Side-chain swaps in a minibinder for a ribonuclease P protein

The target, the ribonuclease P protein component from an unclassified Actinomycetota bacterium: MKARDMMQTIKASADIDSLFSKGQRGTSRRVLVLGLPTPEARDCGTGRVLFVAGKKLGNAVLRNRCKRVLRAACSRLGGPWPGFDVALVSRAGLADAPSSDVDRDVLEALRKAEILQ

The 92-residue starting binder: QKIKLIATLAELFDEAEGEEVKELKKILKEGKKLEGKEDTEEEEKKILKKVLKMFKENPEKIFKEVFGYDDEEGYKLAERLIKLAEKVIKEN

The site was a hydrophobic patch on the target, built from helical F20 and strand residues L32, L34 and V52, with basic residues such as R25, K55, R63, K67 and R91 around it. The binder covered it mainly with helices 1 and 5 and the end of helix 4, and reached the basic rim with acidic loops. All structures and binding outcomes here were computed predictions, with nothing measured.

The first step applied Q1→H/G68→E/R80→N to the starting binder and was predicted to disfavor binding. H1 lay against target K22 as the glutamine had, and N80 exchanged a salt bridge to target D17 for a hydrogen bond to S13. The new loop glutamate paired with target R63, but binder D70 lost its own bridge there, so the two acids may have competed. The starting binder remained the parent sequence.

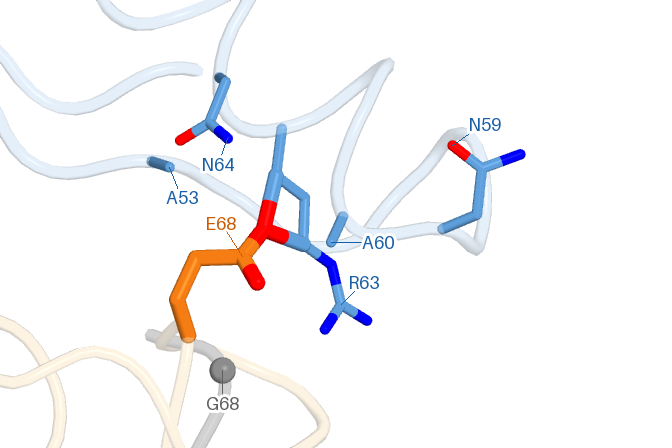
G68→E near target A53 and R63, with the old binder laid onto the new pose, the old side chain gray, the new one orange and target residues blue. Each close-up shows one of several predicted models, with close polar atoms joined by dashes; the text counts only contacts that most of the models share.

In the presence of R80→N/L81→M, modeled binding appeared enhanced. Both positions lay in helix 5. The asparagine hydrogen-bonded to target D17 in place of the arginine's salt bridge, and the methionine took over the leucine's contact with target F20. A compact amide and a flexible hydrophobe may have fitted this surface better, although binder V66 and L77 each lost a contact. Both swaps entered the parent sequence.

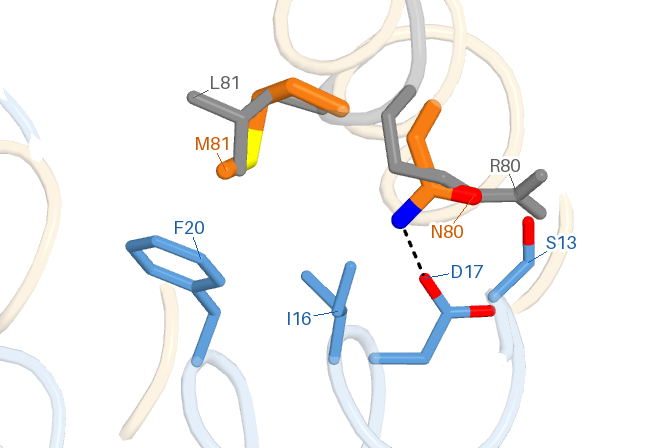
R80→N/L81→M beside target S13, D17 and F20.

The D71→R variant lost a great deal of predicted affinity. The loop aspartate had formed a salt bridge with target R63, whereas the arginine found no lasting partner. Reversing the charge probably turned attraction into repulsion, and the swap was dropped.

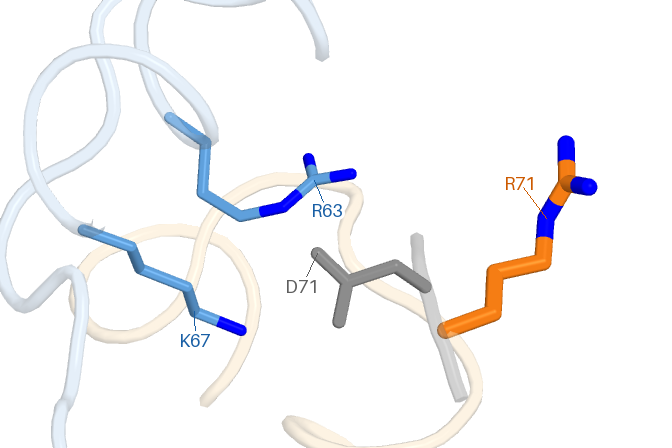
D71→R near target R63 and K67.

After D14→P, the binder was predicted to bind far more loosely, and it could no longer be placed reliably on the target. The aspartate had only grazed target R91 in this parent, so that contact hardly explained the loss. Proline may have distorted the loop leaving helix 1. The aspartate stayed.

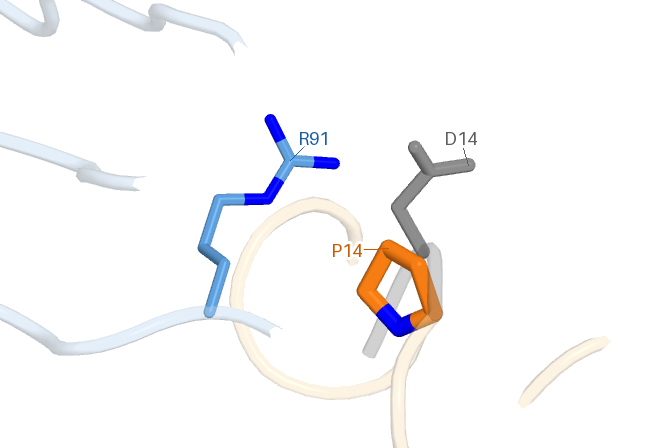
D14→P near target R91.

Applied next door in the same loop, E15→Q favored binding in the model. Glutamine gave up the salt bridge with target R91 but still lay against that side chain and hydrogen-bonded to the backbone of A92. Elsewhere, binder L5 gained contact with target F20 while binder L12 withdrew from it. The contacts offered no clear reason for the gain, but they suggested that position 15 did not need a charge. Q15 joined the parent sequence.

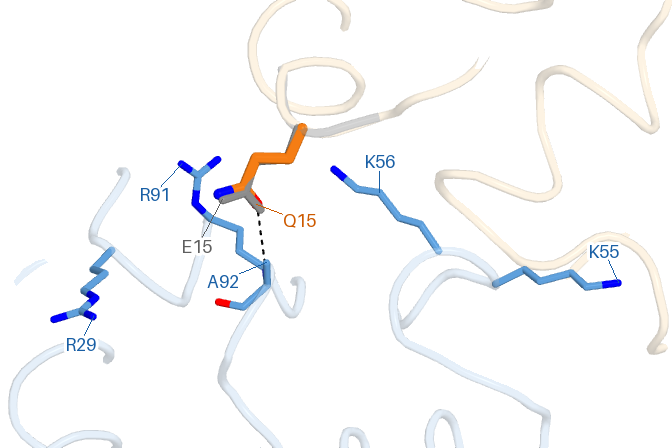
E15→Q beside target R91 and A92.

With D70→S, predicted binding was greatly diminished. This loop aspartate had also bridged to target R63, which the short, neutral serine scarcely reached. Hydrophobic contacts were reshuffled without making up the loss, so R63 seemed to need both binder aspartates. The parent sequence was retained.

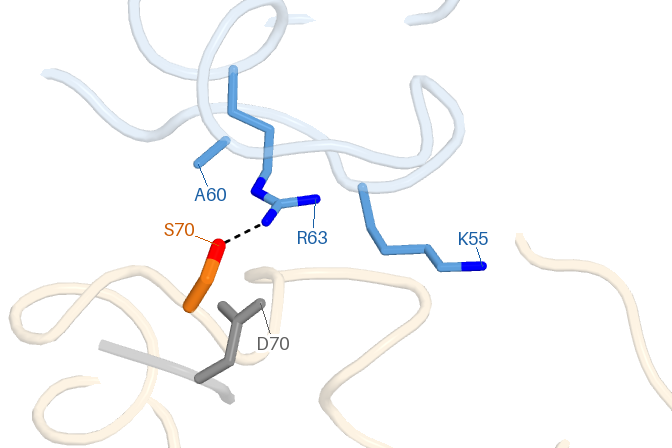
D70→S near target R63, A60 and K55.

The K32→Q/E35→L/E73→D variant suffered a large drop in computed affinity and docked differently. K32 in helix 2 had been marginal, but loop residue E35 had paired with target R25, and E73 in helix 5 with target K67. Leucine could not form such a pair, and aspartate may have been too short to. Both bridges vanished, though the blame could not be apportioned, and none of the swaps was kept.

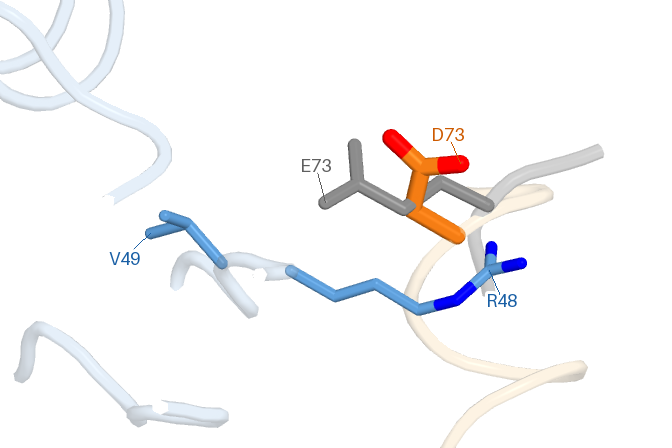
E73→D near target R48 and V49, with the old binder laid onto the new pose.

After L12→V/D70→R/L84→N, binding was expected to be much weaker, and no dependable complex emerged. L12 in helix 1 had only brushed the hydrophobic patch, while L84 in helix 5 had rested on target D17 and S21. Putting arginine in place of an acid that held target R63 was a plausible cause, given the serine result, but the other swaps may have contributed. All were discarded.

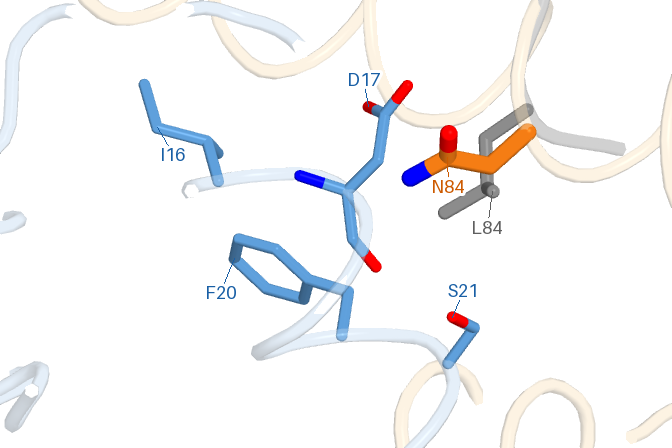
L84→N near target D17, F20 and S21, with the variant laid onto the earlier pose.

Applied to the parent sequence, E11→D/Q15→E/E65→H was about neutral for predicted binding. In helix 1, D11 stayed on target L32 and traded a hydrogen bond to T27 for a salt bridge with R25. E15 recovered its bridge to target R91, and position 65 in helix 4 remained peripheral. Two added salt bridges thus came with no net benefit, and the parent stood.

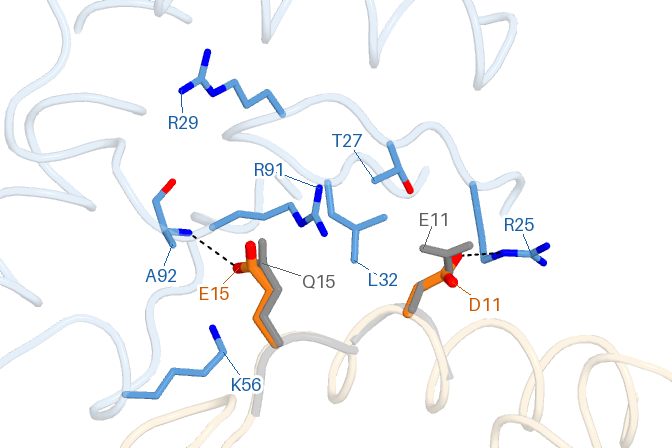
Q15→E and E11→D among target R25, T27, L32, R91 and A92.

With E17→A, modeled binding fell sharply. The loop glutamate had lain against target K56, whereas alanine touched K55 in a shifted pose, and binder E11 lost its hold on target T27 and L32. Even without a salt bridge, a long acidic side chain beside these lysines may have helped position the binder. E17 was kept.

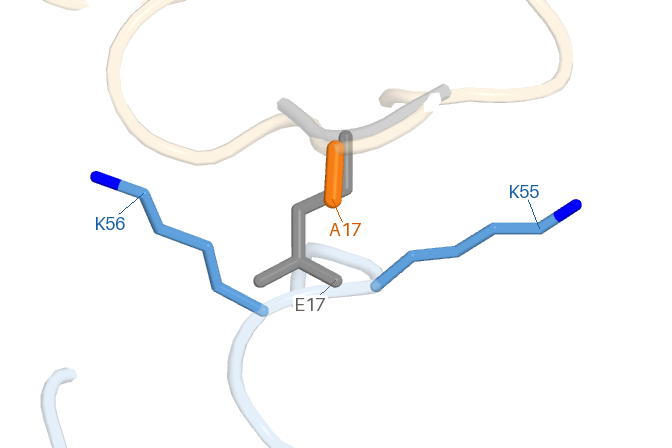
E17→A near target K55 and K56, with the old binder laid onto the new pose.

The K4→M/D71→E variant lost much of its predicted affinity. K4 in helix 1 had rested on target K22 and hydrogen-bonded to Q24. Methionine instead packed against F20 and Q24 as the binder shifted. E71 kept the charge yet failed to hold target R63, hinting that length mattered there too. Neither swap was adopted.

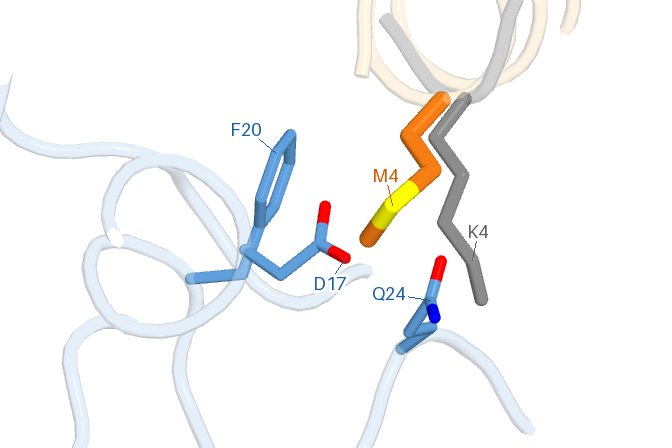
K4→M near target F20 and Q24, with the old binder laid onto the new pose.

After K4→S alone, the binder was again expected to bind far more loosely. Serine touched target F20, the pose slid, and the links from binder E11 to target T27 and binder D14 to target R91 broke, just as in the previous step. Lysine's combination of reach and a hydrogen-bonding tip seemed to hold helix 1 in register, and it stayed.

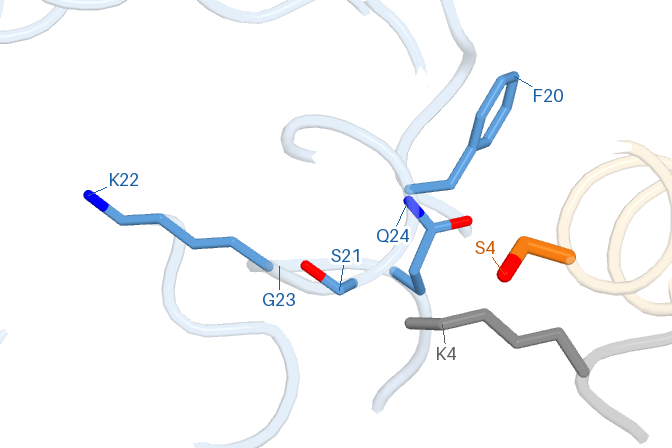
K4→S near target F20, K22 and Q24.

F67→M, at the end of helix 4, strongly disfavored binding in the model. The phenylalanine had packed against target F20 and V52, while methionine ended up on target L50 in a different binding mode. The patch apparently needed a broad, rigid ring here, and the swap was rejected.

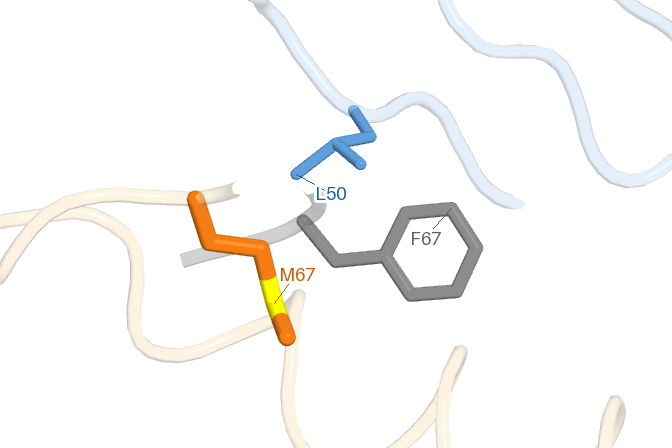
F67→M beside target L50, with the old binder laid onto the new pose.

In the presence of E65→D/G68→E, computed binding appeared much diminished. Both original residues had only skimmed the target around G54 and K55. E68 made salt bridges to target R63 and K67, but with the binder docked differently. Both variants carrying E68 had fared worse, suggesting that this loop preferred glycine's small size and flexibility, though the swap was never tested alone. The parent was unchanged.

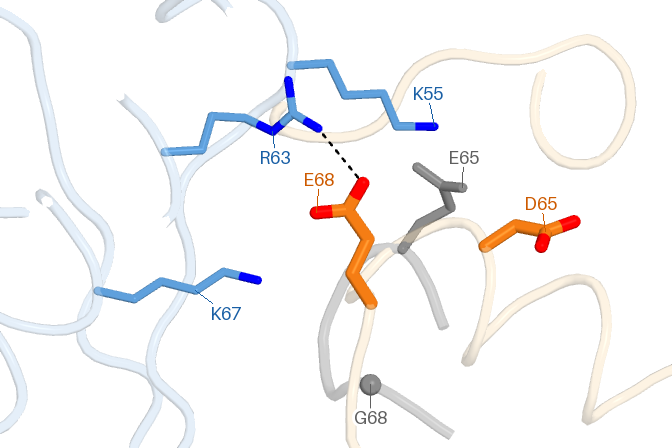
E65→D/G68→E near target K55, R63 and K67, with the old binder laid onto the new pose.

The E17→R/E73→Q/L77→K variant showed a large predicted loss of affinity, with no trustworthy placement on the target. It removed the acids facing target K56 and K67, and put a charge where helix 5 had packed against target I16. Any of these could have hurt on a basic surface with a greasy center, and none was carried forward.

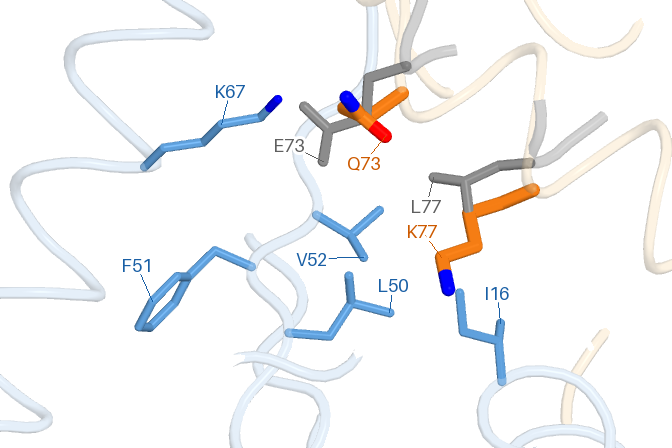
L77→K and E73→Q near target I16, V52 and K67, with the variant laid onto the earlier pose.

After D14→E/N80→R/M81→L, the binder was predicted to bind more loosely. E14 preserved the salt bridge to target R91, and the restored R80 bridged to target D17. However, binder F67 came off target F20, and binder L77 off I16. This was consistent with the earlier gain from N80 and M81, without separating the two, and the parent kept both.

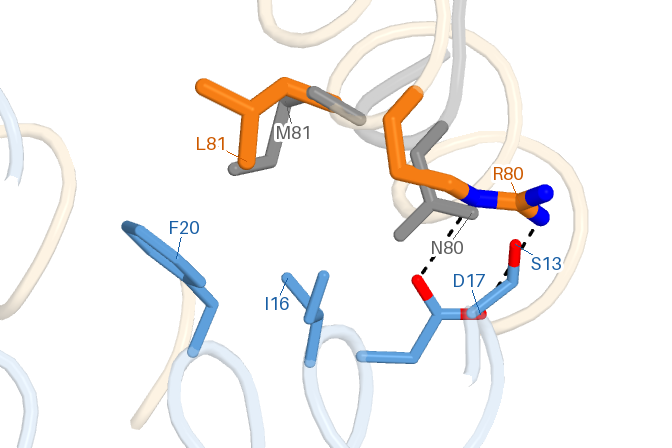
N80→R/M81→L beside target S13, I16, D17 and F20.

Applied to helix 1, T8→E strongly disfavored modeled binding. Threonine had nestled against target F20 and L34. Glutamate made only glancing contacts, and the binder shifted off its links to target K22, T27 and R91. The spot was probably too tight and nonpolar for a long, charged side chain, so T8 remained.

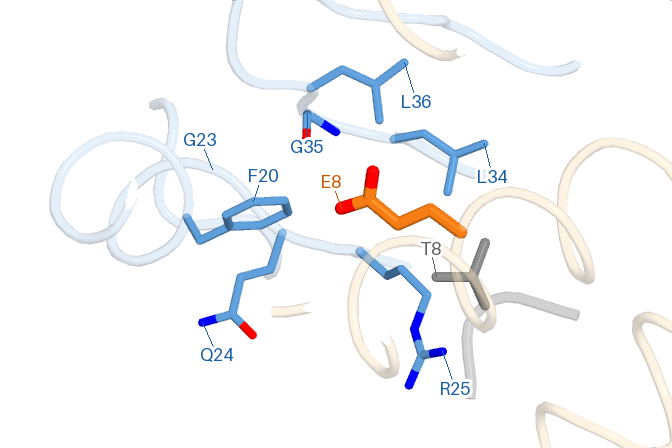
T8→E near target F20, Q24, R25 and L34.

With N80→D, predicted binding appeared diminished. The amide had hydrogen-bonded to both target S13 and D17. Aspartate, similar in shape but unable to donate those bonds, would likely have been repelled by D17. It paired instead with target R48 in a different pose, and the asparagine was retained.

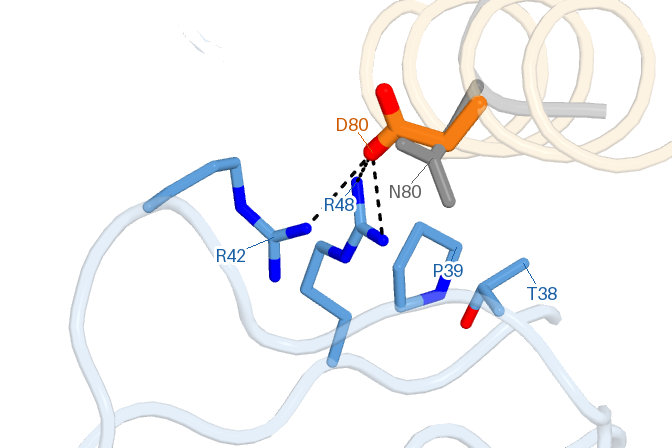
N80→D near target T38 and R48, with the old binder laid onto the new pose.

The V21→A/E35→D/E42→K variant gained predicted affinity. Positions 21 and 42, in helices 2 and 3, had no steady contact with the target before or after, and D35 lost the glutamate's bridge to target R25. Meanwhile, binder T8 and V66 gained hydrogen bonds to the target backbone at F20 and G54. Any benefit was presumably indirect and could not be assigned to one swap. All three were kept.

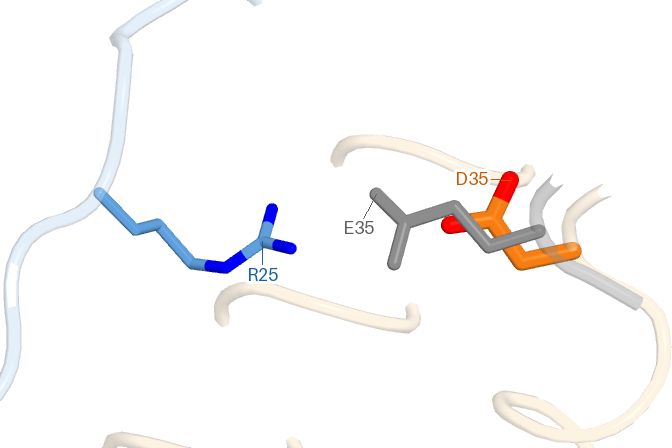
E35→D near target R25.

That variant was the best of the run, predicted to bind far better than the start, with a confidently modeled interface. It carried E15→Q/V21→A/E35→D/E42→K/R80→N/L81→M.

Its sequence: QKIKLIATLAELFDQAEGEEAKELKKILKEGKKLDGKEDTEKEEKKILKKVLKMFKENPEKIFKEVFGYDDEEGYKLAENMIKLAEKVIKEN

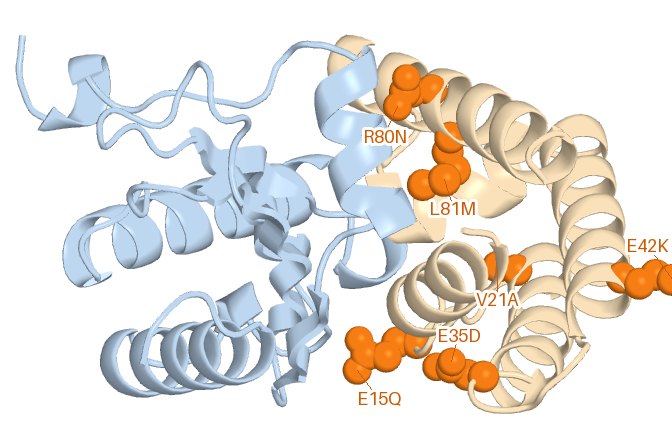
The whole final complex, with the target pale blue, the binder pale orange and side chains that differ from the start as orange spheres.

Overall, the predictions favored close packing around target F20, from a small threonine at binder position 8, an aromatic ring at 67 and methionine at 81, with leucines at 77 and 84 along the same target helix. At the rim they favored aspartates at 70 and 71 for target R63, glutamates at 73 and 17 near target K67 and K56, and an acid at 14 for target R91. Lysine at 4 appeared to steady helix 1, and neutral amides served well at 15 and 80.

They disfavored positive charge facing the basic rim, charged side chains in the hydrophobic patch, an acid opposite target D17, proline at 14 and probably glutamate at 68. Extra salt bridges were a poor guide to predicted binding, and every variant that shifted or changed the pose fared worse.